Substitutions in a minibinder against a DUF4326 domain-containing protein

The target is a DUF4326 domain-containing protein.

Target sequence: MSETTVVNKYHKLPYDIYIGRGSKWGNPFSHMSNTKAQFKVDTREEAIEKYREWIMTQQHLLDSLHELEGKTLCCFCKPRACHGDVLIELINKKQKGGI

Starting binder sequence: SMFRLAFRKARTLPVEEAIDYVLEFMDATQLEIEKMNVNERDKDMVHDLIHLMTMTLEKTKSSREKRRLLIEYLERFRRLVKEVRANQ

The two are predicted to dock like this:
């Protein structure tokens, strides 16, 4: 099984699935002042942690994680950490039988 | 400095090539900053400025306006990077 990865859309690398805002995978939390995200938070780390908590309540997304397995995911975050890293963590736990 | 070359490319290349060059330069600069002993806020500000530029350029239709904005963002980036490096 190929490893799931995240790339930045502006780096012009090939990708399979967009996971940024506007997609069902998008993070509703953002630290950016000009964000169109539903909820503003103070820091990047907070946005990621809120996403981690939030996605665990989203059974329809958890049931869909297999769609992302082995895919190159795309957002605008790298090289900074983001919600794509949470998705990869969940995919890795699923592959090891954890979820 | 590498900024002098970046500004020359921003002014002289066909606009889409200029954008690609400047983004590549900014990405390389960001990677250097990510390795520096500077606070996470400064690293976020660098990343966020690059992201803001790309969003703005995507919404801009005019090549003349794209070039004007590209040069403005490169100048803002130069000032931010100078401050971040000074804070190390």
């Amino acid at each position: 099984m190929s490893e799931t990865t995240v790339v930045n859309k502006y780096h012009k690398l090939p990708y399979d699935i967009y996971i940024g805002r506007g997609s069902k995978w998008g993070n509703p939390f953002s630290h950016m002042s000009n964000t169109k995200a539903q909820f503003k938070v103070d820091t990047r780390e907070e946005a990621i942690e809120k996403y981690r908590e939030w996605i665990m309540t989203q059974q329809h997304l958890l049931d869909s994680l297999h769609e992302l397995e082995g895919k190159t995911l795309c957002c605008f975050c790298k090289p900074r950490a983001c919600h794509g890293d949470v998705l990869i963590e969940l995919i890795n736990k699923k592959q090891k039988g954890g979820i | 400095s590498m900024f002098r070359l970046a500004f020359r490319k921003a002014r002289t290349l066909p606009v889409e090539e200029a954008i690609d060059y400047v983004l590549e330069f900014m990405d390389a600069t960001q990677l250097e900053i990510e390795k520096m002993n500077v606070n996470e806020r400064d690293k976020d500000m660098v990343h966020d400025l690059i992201h803001l530029m790309t969003m703005t350029l995507e919404k801009t239709k005019s090549s003349r306006e794209k070039r004007r904005l590209l040069i403005e963002y490169l100048e803002r980036f130069r000032r931010l990077v100078k401050e971040v490096r000074a804070n190390q």

All structures and binding outcomes here are computed predictions, and none has been measured experimentally.

Round 1 makes the substitution M55→V in helix 3 of the binder, and the predicted effect is neutral. M55 only grazes the target's Y10, M32 and N34, and the shorter valine keeps just a marginal contact with Y10. The methionine seems to contribute little, so there is little to lose. The starting sequence remains the working design.

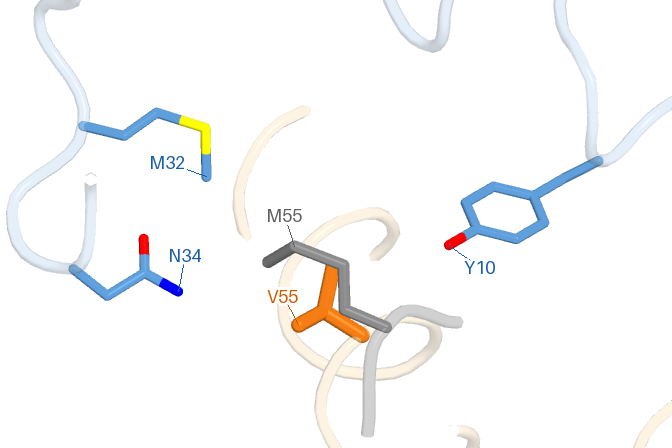
Binder substitution M55→V, with the old side chain in gray, the new one in orange and target residues Y10, M32 and N34 in blue. Each close-up shows one of several predicted models, with close polar atoms joined by dashes; the discussion ignores those that don't recur across predictions.

Round 2 tries L23→M/D27→I in helix 2, for a large predicted gain. D27 only brushes the target's H11, whereas I27 packs against it. L23 lightly touches the target's Y10, and M23 has no consistent partner. The contacts suggest that a nonpolar side chain suits the H11 ring better than a short, charged one, although this round cannot separate the two substitutions. Both enter the working design.

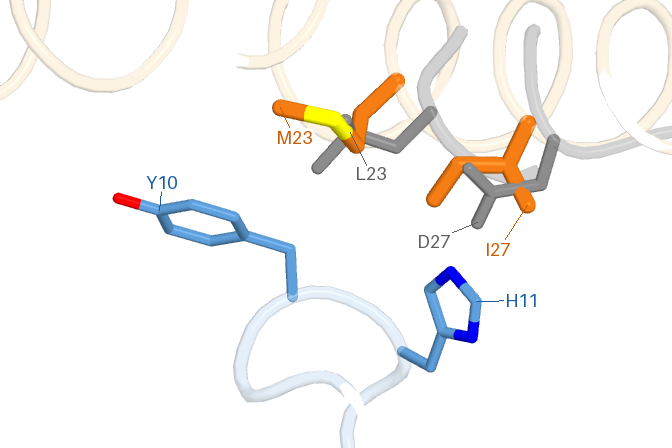
Binder substitutions L23→M/D27→I beside target residues Y10 and H11.

Round 3, K43→Q in helix 3, is predicted to destabilize the complex severely. K43 lies against the target's R80, and with glutamine there the binder can no longer be placed reliably on the target. Removing a positive charge beside an arginine might look helpful, and the contacts do not explain why it costs so much. The working design keeps K43.

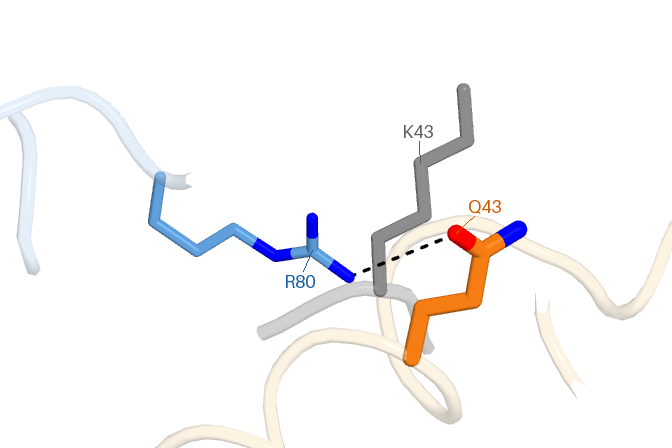
Binder substitution K43→Q beside target residue R80.

Round 4 puts L31→P into helix 2, and the variant ranks worse. L31 rests on the target's loop residue P79, while the binder's new proline makes no lasting contact with the target. Elsewhere, binder H51 gains packing against target Y10, and binder E40 comes near the like-charged target E45. The loss probably reflects the missing nonpolar contact and perhaps a strained helix, since proline cannot donate a backbone hydrogen bond. L31 stays.

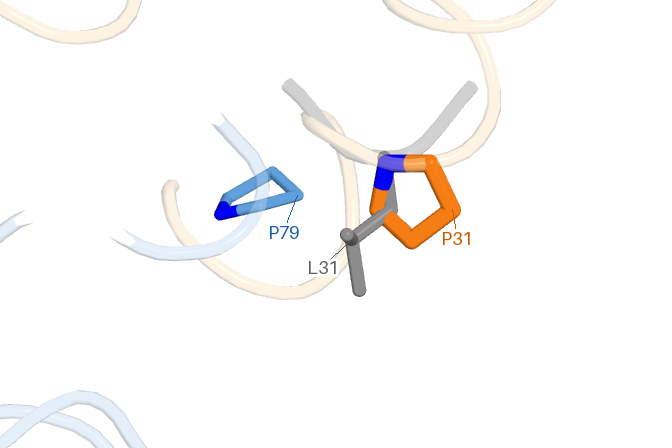
Binder substitution L31→P next to target residue P79.

Round 5 tests T54→M in helix 3, which is predicted to stabilize the complex. Threonine and methionine each pack against the target's Y10, but in the variant binder H51 also meets Y10, and binder M23 reaches the target's K12. A longer, flexible, nonpolar side chain may fit the tyrosine ring better and let its neighbors settle against the target. M54 joins the working design.

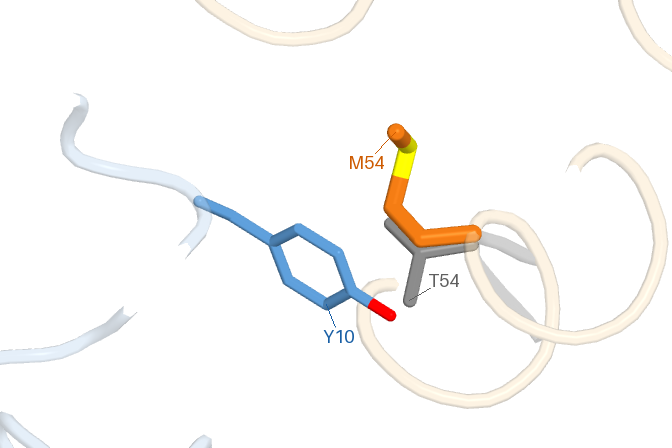
Binder substitution T54→M with target residue Y10.

Round 6 makes E40→R in helix 3, and the predicted effect is strongly negative. In the working design, E40 forms salt bridges with the target's R44 and R80, whereas the variant has no dependable bound arrangement. The likely cause is the charge reversal, which replaces attraction to these arginines with repulsion. The substitution is dropped.

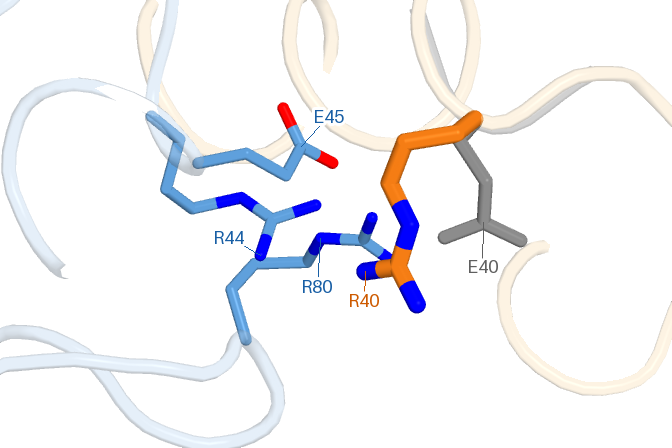
Binder substitution E40→R, overlaid on the earlier design's pose, with target residues R44, E45 and R80.

In round 7, I27→L in helix 2 ranks about level with the working design. Leucine packs against the target's H11 as isoleucine does, although binder M23 loses its contact with target K12. The two side chains have the same size and differ in branching, so nonpolar bulk appears to matter more here than exact shape. The working design retains I27.

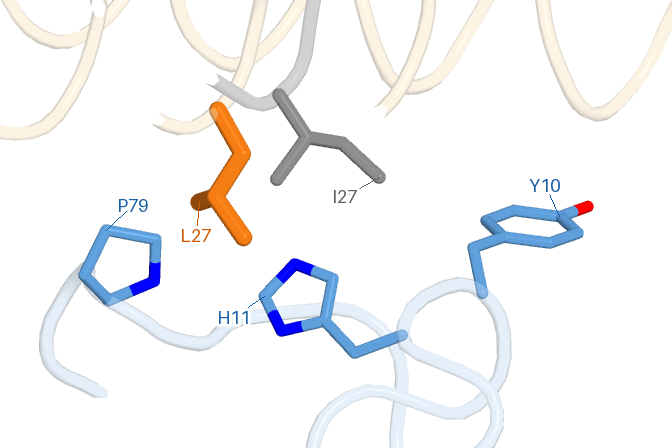
Binder substitution I27→L among target residues Y10, H11 and P79.

Round 8 tries K43→W in helix 3 and gives a large predicted loss. Lysine packs along the target's R80 despite their like charges, and with tryptophan the binder's position becomes uncertain. An aromatic ring can stack on arginine, but nothing here suggests that it does. Since the much smaller glutamine also fares badly, crowding alone is an unlikely explanation, and the position may depend on lysine's charge or its long, flexible chain. K43 is kept.

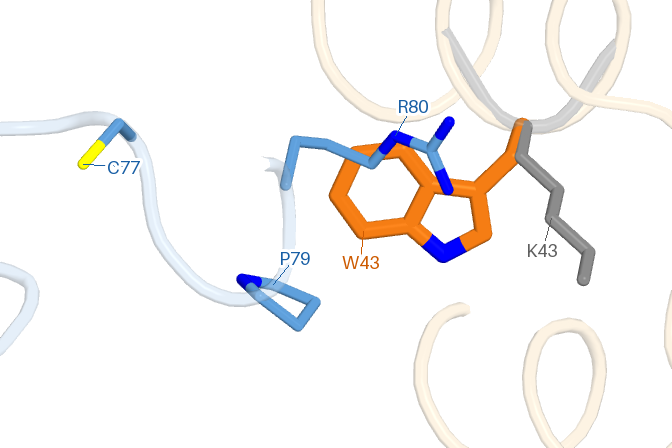
Binder substitution K43→W, superimposed on the earlier design's pose, with target residues C77, P79 and R80.

Round 9, M23→L, returns this helix 2 position to its starting residue, and the predicted effect is positive. M23 contacts the target's Y10 and K12, while L23 packs against Y10 alone. The contacts do not account for the gain, though the less flexible leucine may sit more snugly on the ring. The result also points to D27→I as the useful part of round 2, with the caveat that M54 has been added since. The working design now carries L23, I27 and M54.

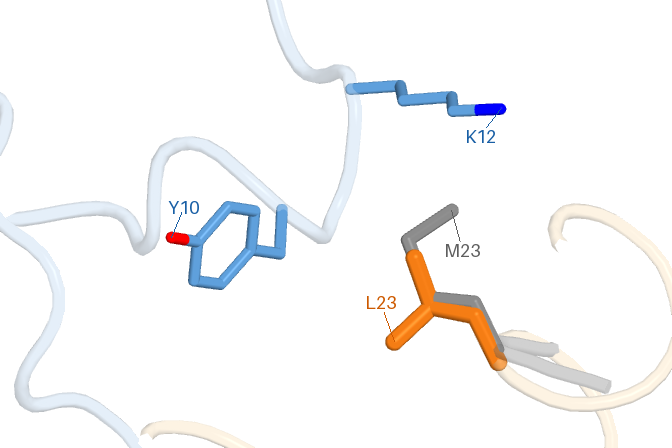
Binder substitution M23→L near target residues Y10 and K12.

Round 10 combines Q30→M/K43→E, in helices 2 and 3, and ranks far worse. Beforehand, Q30 lies against the target's P79 and K43 against its R80. Afterward, the modelled complex is too uncertain for contacts to be assigned, even though glutamate could in principle pair with R80. The earlier losses at binder position 43 make K43→E the natural suspect, but the effect of Q30→M cannot be separated from it. Neither is carried forward.

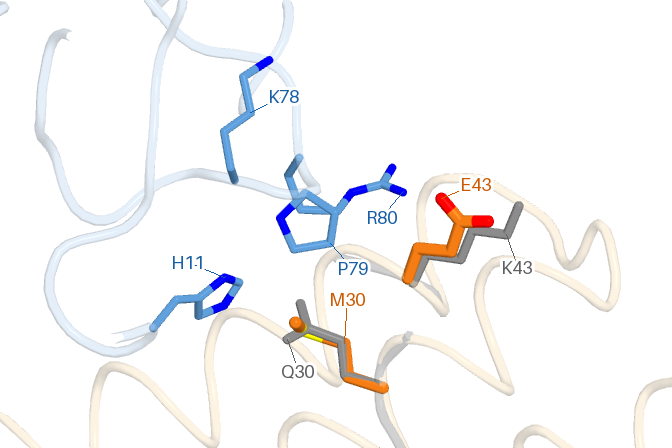
Binder substitutions Q30→M/K43→E, overlaid on the earlier design's pose, with target residues H11, K78, P79 and R80.

Round 11 introduces D44→K in helix 3, which is predicted to destabilize the complex greatly. Binder D44 packs against the target's R44 and forms salt bridges with R44 and R80, while lying near the target's acidic E45. The lysine variant finds no reliable placement. Any attraction to E45 is presumably outweighed by putting a positive charge beside the arginines, much as in round 6. D44 remains.

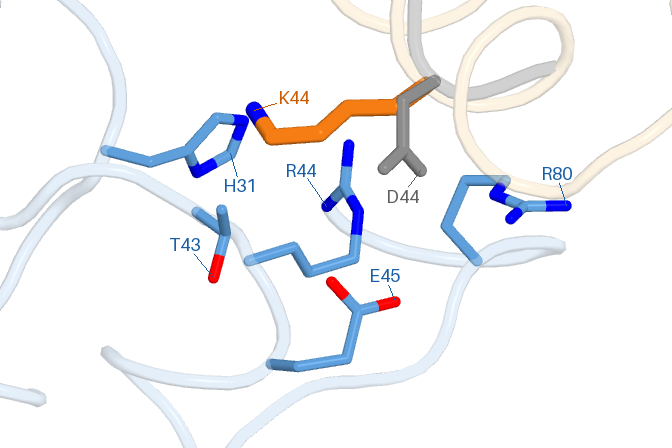
Binder substitution D44→K, placed on the earlier design's pose, with target residues H31, T43, R44, E45 and R80.

Round 12 tests I27→E in helix 2, and the result is a large predicted loss. Glutamate trades isoleucine's packing against the target's H11 for a hydrogen bond to it. Binder E58 also loses its hydrogen bond to target Y10, and binder E40 approaches the like charge of target E45. The new bond apparently cannot repay the lost packing and the cost of drawing a carboxylate out of water, which fits the poorer showing of the original aspartate. I27 stays.

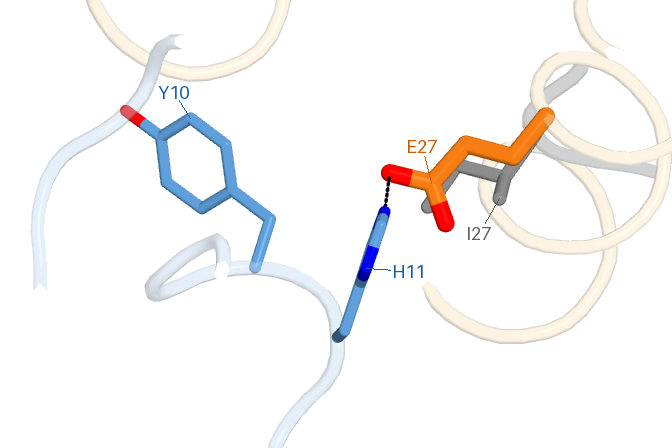
Binder substitution I27→E beside target residues Y10 and H11.

In round 13, D44→E in helix 3 ranks worse. Glutamate keeps the salt bridges to the target's R44 and R80 and adds a hydrogen bond to its H31. Binder I27 gains contact with target Y10, and binder H47 a hydrogen bond to target R44. Against that, binder K43 stops packing against R80, and binder E58 loses its hydrogen bond and packing with Y10. The extra methylene may shift helix 3 enough that local gains are paid for farther along it. The working design keeps D44.

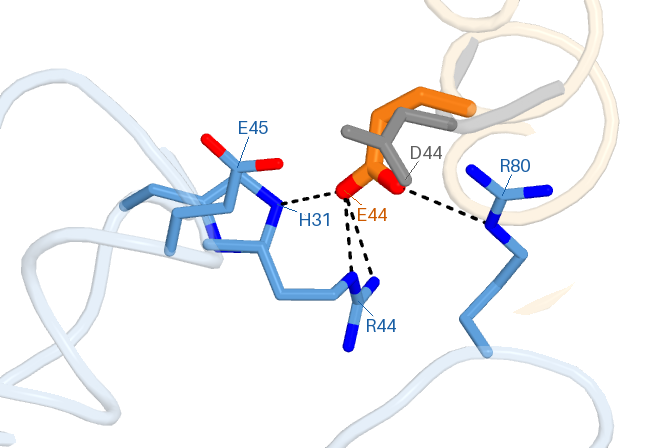
Binder substitution D44→E among target residues H31, R44, E45 and R80.

Round 14 makes H47→N in helix 3, with a strongly negative predicted effect. H47 hydrogen bonds to the backbone of the target's F76 and C77 and packs against C77 and R80. Asparagine keeps the C77 hydrogen bond and the R80 contact but gives up the F76 bond and the C77 packing. Binder E58 also lets go of target Y10. The smaller amide seems to reproduce only part of the histidine ring's fit to this loop, and H47 is retained.

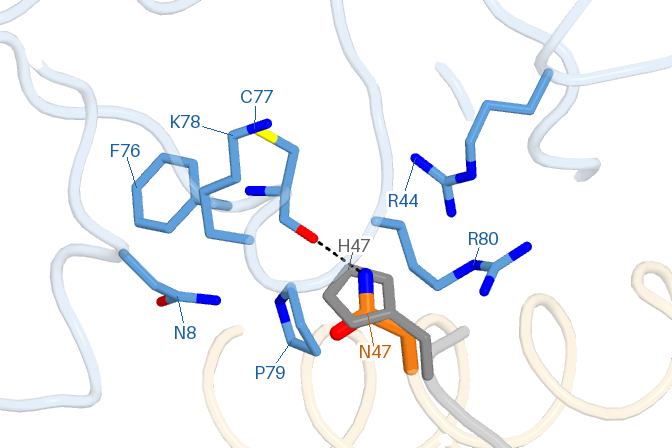
Binder substitution H47→N with nearby target residues including F76, C77 and R80.

Round 15 pairs E34→D/H47→Y, in helices 2 and 3, and is predicted to destabilize the complex sharply. In the working design, E34 packs against the target's P79 and R80 and forms a salt bridge with R80, while H47 holds the backbone of the same loop. The variant yields no trustworthy binding mode. Aspartate may be too short and tyrosine too large, but either or both could be responsible. The pair is set aside.

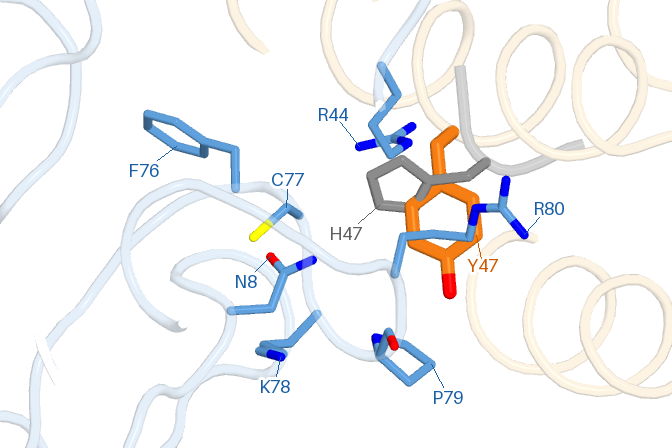
Binder substitution H47→Y with surrounding target residues including F76, C77, P79 and R80.

Round 16 tries L5→E in helix 1, and the ranking is essentially unchanged. Neither leucine nor glutamate makes a persistent contact with the target, which probably explains why even a switch from nonpolar to charged passes unnoticed. The working design keeps L5.

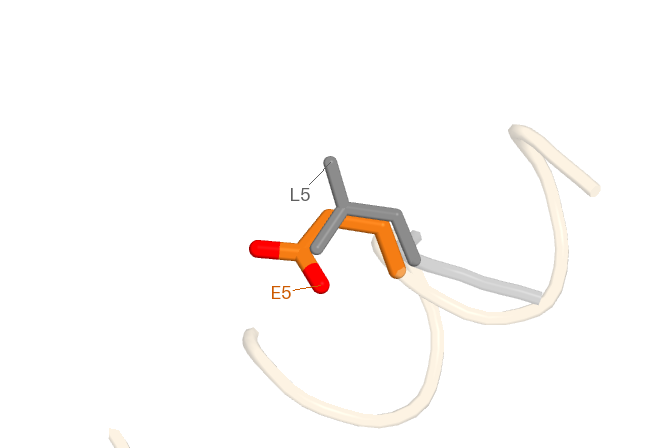
Binder substitution L5→E, with no target residue near enough to be drawn.

Round 17 puts E34→Y into helix 2, for a predicted loss. Tyrosine still lies against the target's P79 and R80, but it cannot form glutamate's salt bridge with R80, and binder L31 loses its contact with P79. Packing alone seems insufficient at this position, and the bulky ring may also disturb the leucine one helical turn away. E34 remains.

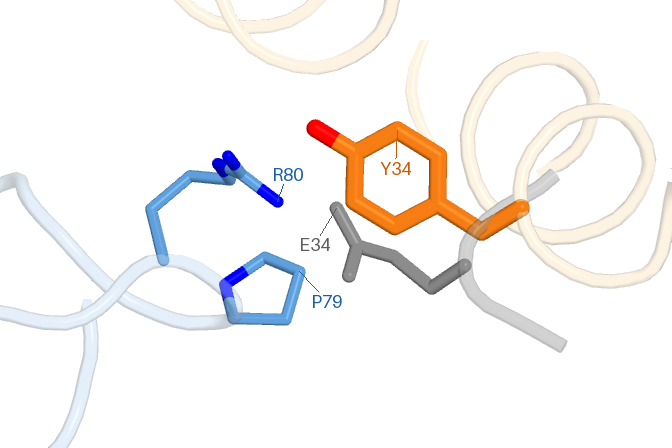
Binder substitution E34→Y next to target residues P79 and R80.

Round 18 tests I27→A in helix 2, which ranks far worse. Alanine scarcely reaches the target's H11, where isoleucine packs against it, and binder E58 loses its hydrogen bond to target Y10. Being uncharged is apparently not enough: taken with leucine and glutamate, the result suggests that this position needs nonpolar bulk that extends to the histidine. I27 is kept.

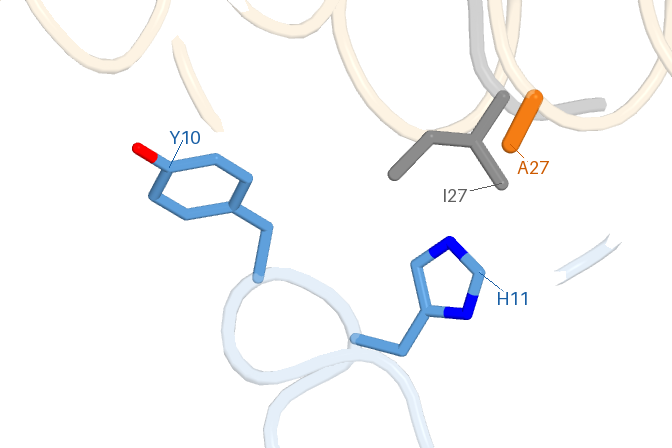
Binder substitution I27→A beside target residues Y10 and H11.

The best design overall is the working design from round 9, which differs from the start by D27→I/T54→M. It ranks far better than the start, and its interface is predicted with confidence.

Final binder sequence: SMFRLAFRKARTLPVEEAIDYVLEFMIATQLEIEKMNVNERDKDMVHDLIHLMMMTLEKTKSSREKRRLLIEYLERFRRLVKEVRANQ

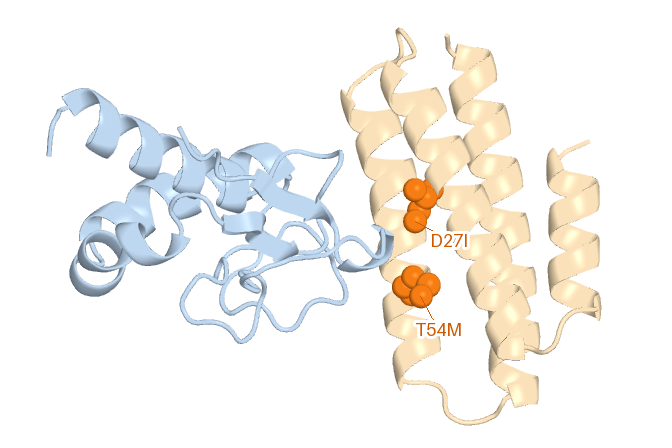
The whole final complex, with the target in pale blue, the binder in pale orange and the side chains changed by D27→I/T54→M as orange spheres.

The predictions favor a binder that covers the target's Y10 and H11 with sizeable nonpolar side chains. That means isoleucine or leucine at binder position 27, where acidic residues and alanine fare poorly, along with methionine over threonine at 54 and leucine over methionine at 23. Binder H51 and E58 also contact Y10, and the E58 hydrogen bond disappears in several poorer variants, although neither position is tested directly.

Around the target's R44 and R80, the predictions favor acidic binder residues: glutamate at 34 and 40, and aspartate ahead of glutamate at 44. Binder position 43 is the exception, where lysine outranks every replacement tried despite its closeness to R80. The target loop from F76 to R80 is best met by histidine at binder position 47, bonding to its backbone, and by leucine at 31, resting on P79. Binder D20 and D48 add modelled salt bridges to target K12 and R44 respectively, but their importance is untested.

The changes to avoid, by these predictions, are positive charge at binder positions 40 and 44, proline at 31, tyrosine at 34, asparagine at 47, glutamine or tryptophan at 43, and any loss of nonpolar bulk at 27. The substitutions tried at 5 and 55 make little difference. Overall, the predicted preference is for nonpolar packing at the target's Y10 and H11, acids of suitable length at its arginines, and a histidine fitted to its loop backbone.